Target, a Trm112 family protein from a Gammaproteobacteria bacterium: MDKKLLSILCCPVTHKGLSLARSSVLSSVNTAIEAGELLNRDGAVVTEKLKEALVTDDGKTLYPINDGIPVLLEGEACALDQLR

Starting design, a 94-residue minibinder: NNNNLSPKEREERRNFRILKEQILIIIDRYKGGKISADEAYSSAKQLAEIMAKIDVSVVVDVLEDVLKKEKLSPVVIEVLEDLLKEFKAKKAAQ

The site is a largely hydrophobic surface formed by target L5, I8 and L9 and the loop from I69 to L73, bordered by the acidic D2, D67 and E76. The binder's first helix initially meets the loop and E76, while its second reaches L5, I8 and I69. All structures and binding effects described here come from computation, not experiment.

## Candidate 1: N15L/Q22Y

In the starting design, binder N15 has no stable contact and Q22 rests against target L72. The candidate is predicted to bind much more weakly, and the start remains the current lead. No reliable binding arrangement emerges. Tyrosine may be too bulky beside L72, although N15L could also contribute.

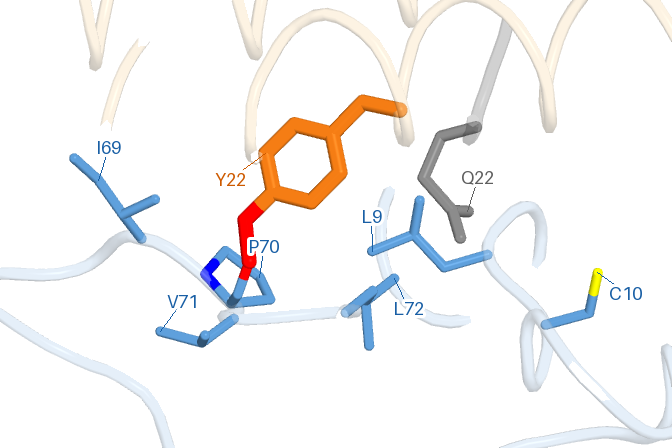
Q22Y near target L9, P70 and L72, with the old side chain gray, the new one orange and target residues blue. Only one of the repeated predictions is pictured each time, with dashes for its possible hydrogen bonds; the text counts only contacts that most of the models share.

## Candidate 2: E11K/I50T

Binder E11 makes no lasting contact, and I50 only grazes target G68. This pair is predicted to bind better and becomes the current lead. K11 forms a salt bridge with target D67, and T50 contacts target L5. Binder Q46 also reaches target K4, while I18 leaves target I69. A positive charge near the acidic rim plausibly helps, as may the smaller threonine.

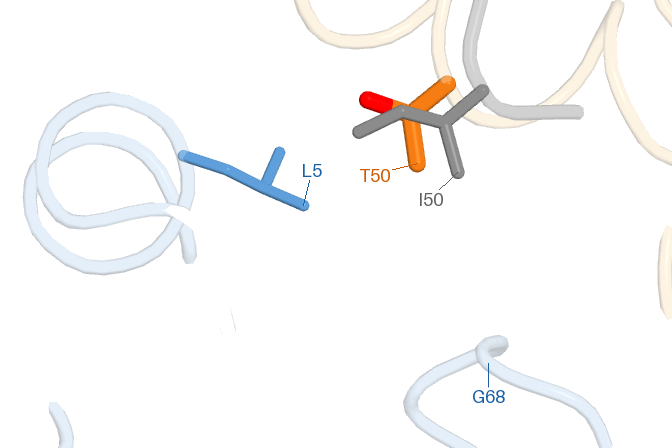
I50T with target L5 and G68.

## Candidate 3: S43D/L47D

Binder S43 lies against target I8, and L47 lightly brushes target L5 and L9. With both replaced by aspartate, the design is a far poorer predicted binder and has no dependable placement on the target. The likely cost is stripping water from carboxylates beside hydrocarbon side chains that offer no compensating partner.

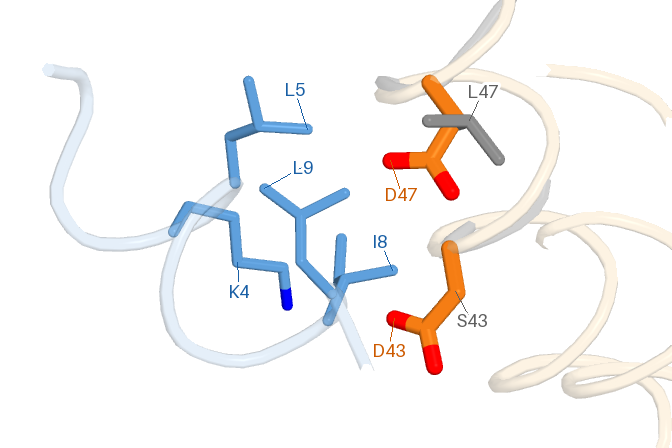
S43D/L47D, overlaid on the earlier design's pose, with target L5, I8 and L9.

## Candidate 4: R17K/I18V/D28E

Binder R17 touches target L73, I18 touches V71 and L73, and D28 just reaches target H15. Predicted binding is essentially unchanged, so the current lead stands. K17 and V18 keep their predecessors' partners, E28 hydrogen-bonds to H15, and binder R14 adds a contact with V71. These conservative substitutions appear to preserve the fit, and the new hydrogen bond brings no evident net benefit.

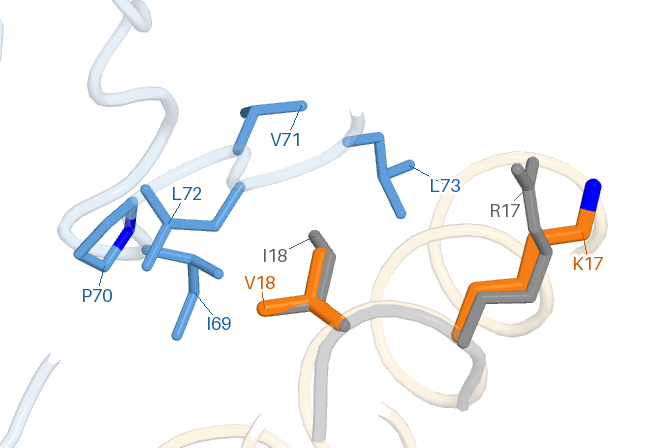
R17K/I18V beside target V71, L72 and L73.

## Candidate 5: I18Y/I25Y

Binder I18 sits against target V71 and L73, and I25 against target C10 and H15. The double substitution is predicted to bind far worse. The model cannot place it with confidence, which suggests that one or both aromatic rings prevent the first helix from seating against the target.

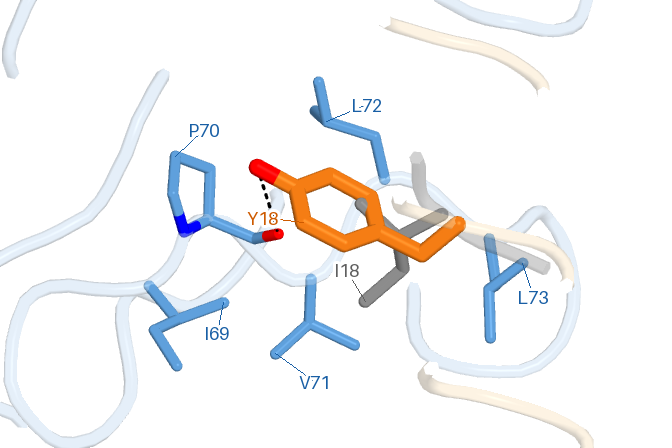
I18Y with the target loop from I69 to L73.

## Candidate 6: R14I/R29H

Binder R14 contacts target L73 and forms a salt bridge with E76, whereas R29 only skims target I8, C10 and H15. The candidate is predicted to bind more weakly and is set aside. I14 retains just a faint contact with L73. H29 hydrogen-bonds to the backbone of target H15, and binder L47 settles against L5 and I8, but these gains probably do not offset the loss of a polar partner for E76.

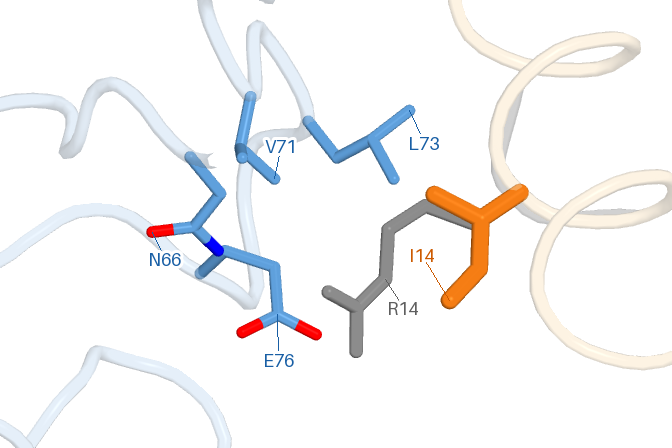
R14I near target V71, L73 and E76.

## Candidate 7: R14Q/E21L

Here binder R14, the partner of target L73 and E76, is replaced along with E21, which touches target P12. The result is a much poorer predicted binder. Q14 hydrogen-bonds to E76 and L21 contacts L73. Binder L47 gains target L5, but Q46 loses target K4 and I8. The new contacts look chemically reasonable and do not readily explain so large a decline.

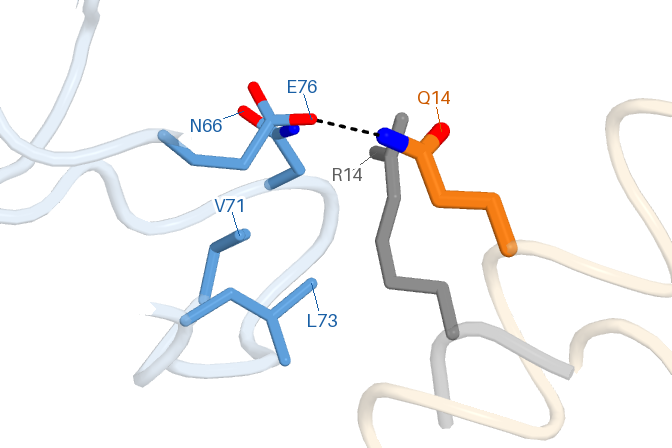
R14Q with target V71, L73 and E76.

## Candidate 8: I18R/I25V

Both substitutions remove binder isoleucines, I18 from beside target V71 and L73, and I25 from beside target C10 and H15. This design is predicted to bind much more weakly, with no well-defined complex. A long, charged arginine is probably a poor match for the nonpolar loop surface, and shortening residue 25 may add to the damage.

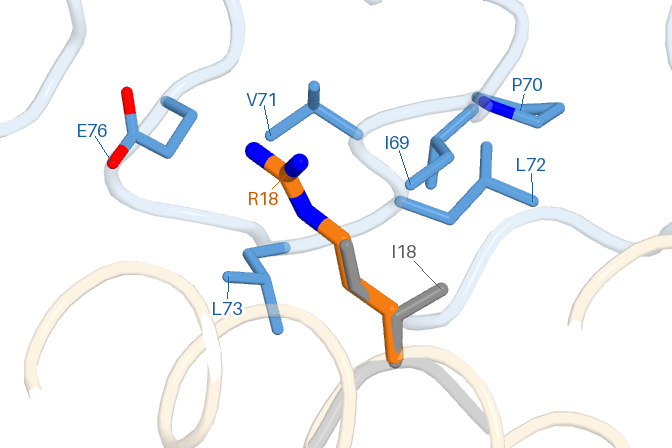
I18R, overlaid on the earlier design's pose, with target V71, L73 and E76.

## Candidate 9: R17I/Q22L

Binder R17 lies along target L73. Q22 touches target L9 and L72 and hydrogen-bonds to the backbone of C10. The candidate is predicted to bind much more tightly and becomes the current lead.

I17 stays on L73, while L22 nestles among L9, P70 and L72. Binder E21 now reaches L73, I25 moves from C10 to L72, and R29 hydrogen-bonds to the backbone of target S7. The K11 salt bridge and the contact between I18 and L73 disappear. Burying leucine in a hydrophobic cluster seems to outweigh the lost polar interactions, though the two substitutions are not separated here.

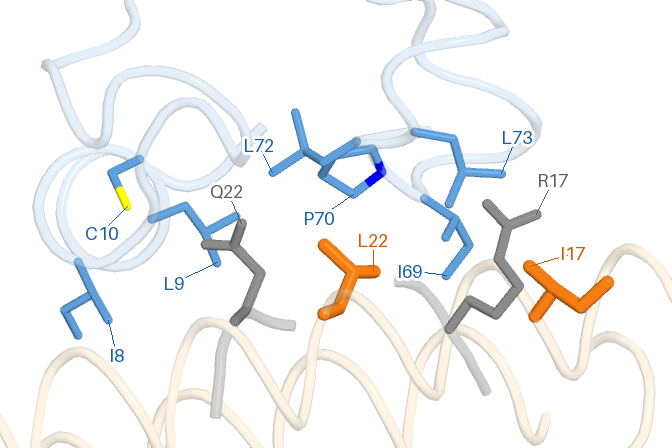
R17I/Q22L with target L9, P70, L72 and L73.

## Candidate 10: L22Q/I25V

Binder L22, among target L9, P70 and L72, reverts to glutamine, and I25, against L9 and L72, is shortened. The design is predicted to bind far worse. Q22 recovers its hydrogen bond to the C10 backbone but loses P70, and V25 contacts target C10 and H15 instead of the leucines. Binder R29 also releases target S7. Hydrophobic filling around L9 and L72 therefore appears more valuable than the restored hydrogen bond.

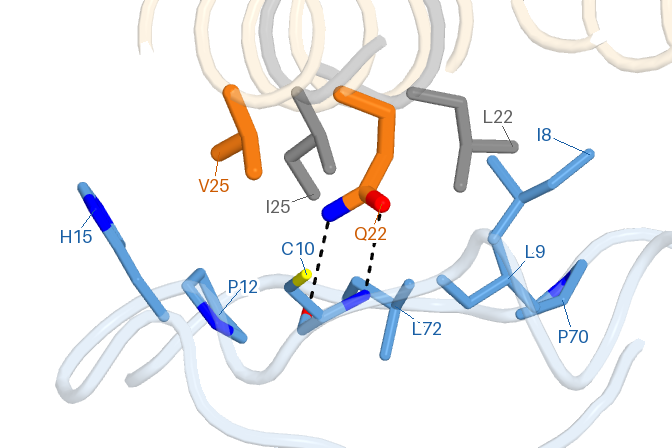
L22Q/I25V with target L9, C10, H15, P70 and L72.

## Candidate 11: E21D/Q46R

In the current lead, binder E21 touches target L73, and Q46 touches target D2 and L5. These substitutions yield a far poorer predicted binder. D21 keeps L73, and R46 forms a salt bridge with D2 but leaves L5. Binder R29, S43 and T50 lose contacts with target S7, I8 and G68, respectively. An exposed ion pair may be inadequate compensation for looser contact along the second helix.

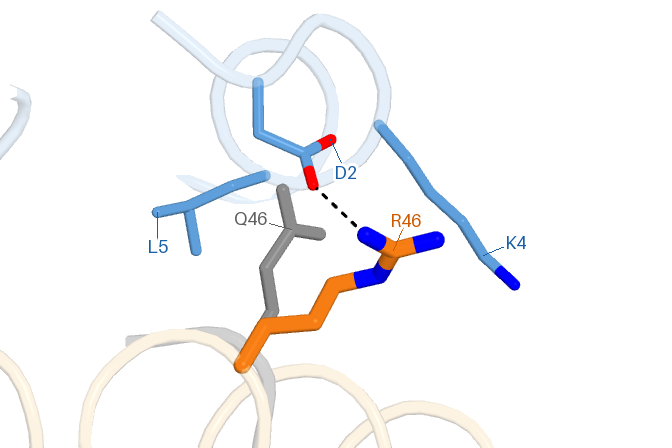
Q46R with target D2, K4 and L5.

## Candidate 12: R14H/E21Q/Q46L

Binder R14 forms a salt bridge with target E76, E21 meets target L73, and Q46 meets target D2 and L5. Together the substitutions are predicted to bind more tightly, making this the current lead. H14 lies against E76 and hydrogen-bonds to it, Q21 and L46 keep the existing partners, and binder E39 gains target I8. Leucine plausibly suits L5 better, and neutral glutamine may be easier to bury beside L73, but no single substitution can be credited.

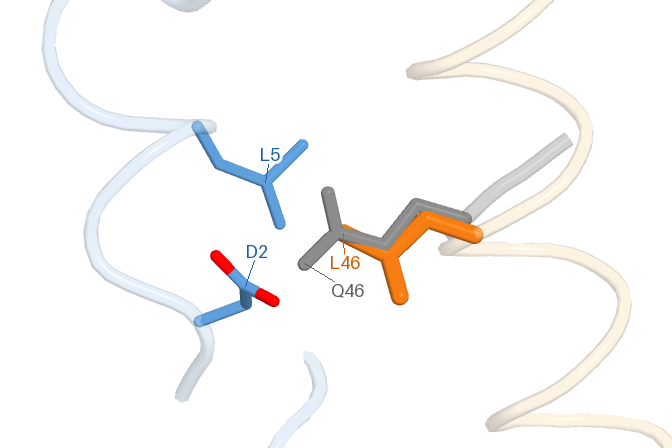
Q46L with target D2 and L5.

## Candidate 13: I18F/I25L/S43N

Binder I18 contacts target V71, I25 contacts L9 and L72, and S43 contacts I8. The triple substitution is predicted to bind much worse and produces no trustworthy arrangement. Phenylalanine and asparagine add bulk, while leucine moves the side-chain branch. Any of these could disturb a close fit, even though positions 18 and 25 remain hydrophobic.

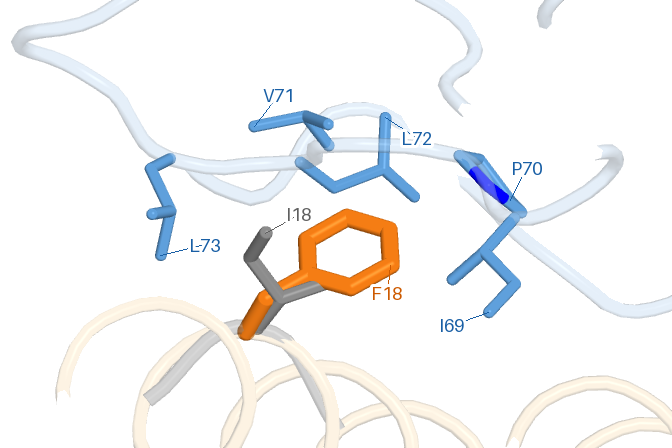
I18F, overlaid on the earlier design's pose, with target I69, V71 and L73.

## Candidate 14: R29W/M51F

Binder R29 hydrogen-bonds to the backbone of target S7 and I8 and touches C10, while M51 rests on target I69. With both made aromatic, the candidate is predicted to bind far more weakly. W29 contacts target I8 and T14, and F51 keeps I69, but the binder shifts on the target. Its H14 loses E76 and its Q21 loses L73. The rigid rings may be accommodated only at the expense of contacts farther along the first helix.

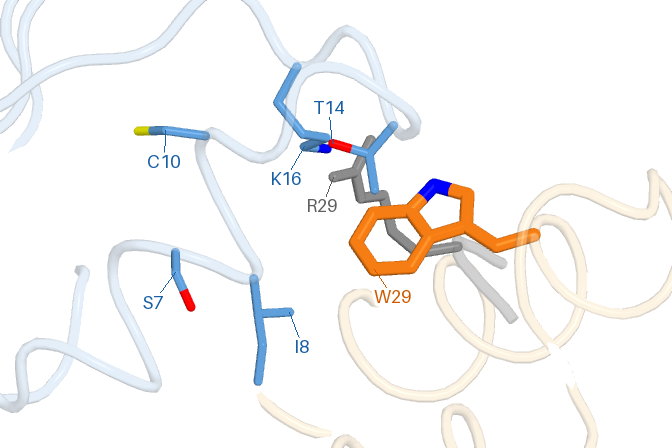
R29W with target S7, I8, C10 and T14.

## Candidate 15: I17R/R29T/E78K

Binder I17 touches target L73, R29 engages the S7 and I8 backbone and C10, and E78, in the fourth helix, has no persistent contact. The candidate is predicted to bind about equally well, and the current lead is retained. R17 still meets L73, T29 touches I8 and hydrogen-bonds to its backbone, and K78 stays off the interface. Binder E39 and S43 lose I8, and I54 loses target D67.

Threonine apparently preserves enough of the backbone interaction. The tolerance of arginine at 17 also suggests that Q22L supplied most of the gain in candidate 9.

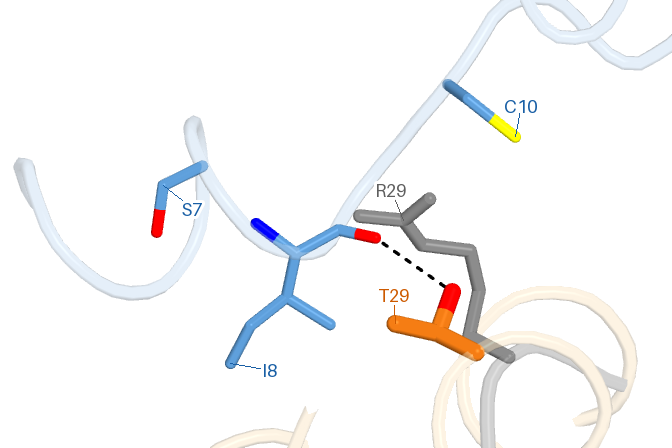
R29T with target S7, I8 and C10.

## Candidate 16: I18A/I35E

Binder I18 lies against target V71, and I35, in a loop, against target I8. This pair gives a much poorer predicted binder. A18 only grazes target I69 and P70, and E35 hardly reaches I8. Binder L22 also loses target L9, and I25 loses L72. Removing hydrophobic support at two separate points probably loosens the cluster between them.

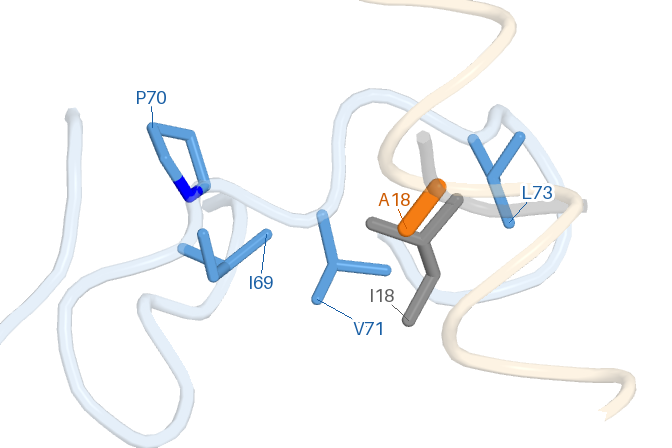
I18A with target I69, P70 and V71.

## Candidate 17: H14R/R29A/L46E

Binder H14 hydrogen-bonds to target E76, R29 bonds to the S7 and I8 backbone, and L46 touches target D2 and L5. The design is predicted to bind far worse. R14 restores the salt bridge, but A29 touches I8 without hydrogen bonding, and E46 leaves L5 and places a negative charge near D2. Binder L22 loses target L9, and I17 and Q21 lose L73. Since earlier leads carried R14, charge repulsion and the missing backbone bonds are the likelier causes.

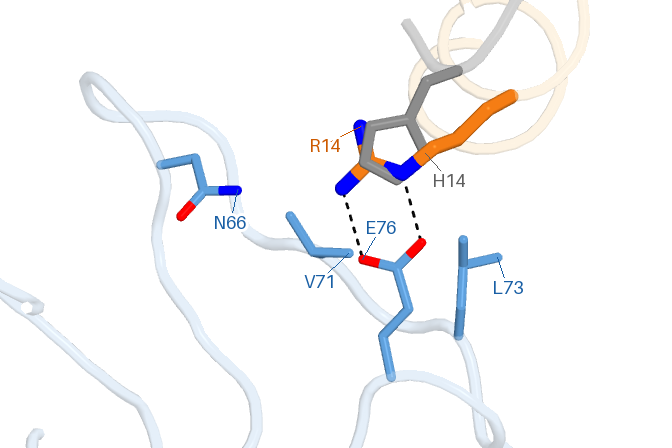
H14R with target V71, L73 and E76.

## Candidate 18: L22V/I25W/L46Y

Binder L22 contacts target L9, P70 and L72, I25 contacts L9 and L72, and L46 contacts D2 and L5. The combination is predicted to bind much more weakly. V22 only brushes target I69 and P70, while W25 spreads across I8, L9, C10 and L72, and Y46 keeps its partners. Binder K11 regains its salt bridge with target D67, but R29 loses its backbone hydrogen bonds. Valine seems too short for the cluster, and tryptophan's broad footprint may displace neighbouring side chains.

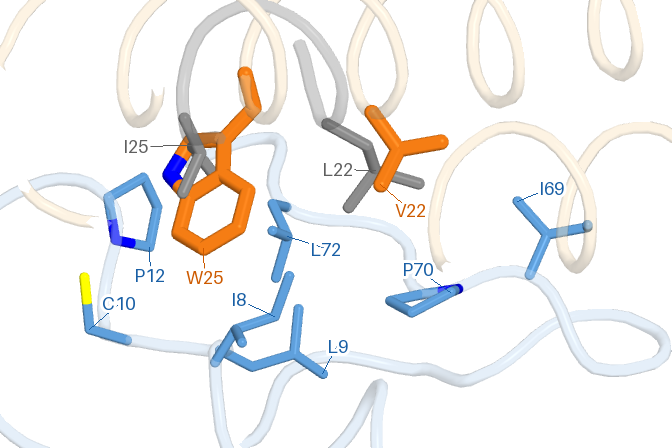
L22V/I25W with target I8, L9, C10, P70 and L72.

## The final design and the target's preferences

Candidate 12 is the best design overall. It carries E11K/R14H/R17I/E21Q/Q22L/Q46L/I50T, has a confidently modelled interface, and is predicted to bind far more tightly than the start.

Final sequence: NNNNLSPKERKERHNFIILKQLILIIIDRYKGGKISADEAYSSAKLLAETMAKIDVSVVVDVLEDVLKKEKLSPVVIEVLEDLLKEFKAKKAAQ

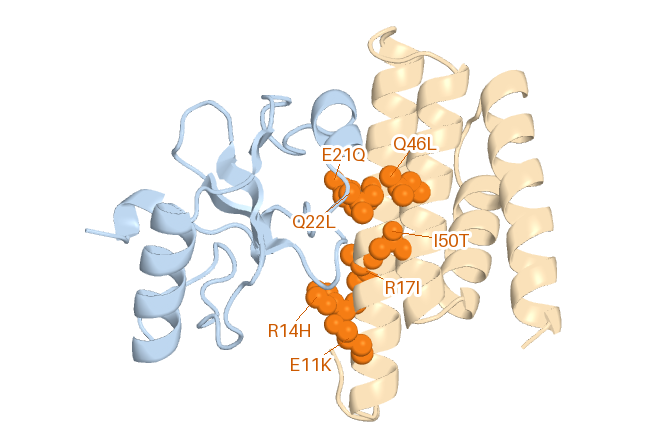
The final complex, with the target pale blue, the binder pale orange and side chains that differ from the start as orange spheres.

The predictions favor closely fitted aliphatic side chains at the centre of this site: binder L22 among target L9, P70 and L72, I25 against L9 and L72, and isoleucine or valine at 18 against V71. Around them, binder I26 meets target L9, I35 and the small S43 meet I8, L46 and L47 cover L5, and T50 and M51 meet I69.

At the edges, the predictions favor a hydrogen-bonding side chain at binder 14, such as histidine, facing target E76, and arginine or threonine at 29 to engage the backbone around I8. The lead has neutral glutamine at 21 beside target L73, and position 17 accepts several side chains that can lie along that same leucine.

Because the substitutions came in groups, these preferences remain inferences. The predictions argue against aromatic bulk at binder 18, 22 and 25, alanine or arginine at 18, valine at 22 or 25, and acidic residues at 35, 43, 46 and 47. They also discourage trading hydrophobic fit for a peripheral salt bridge.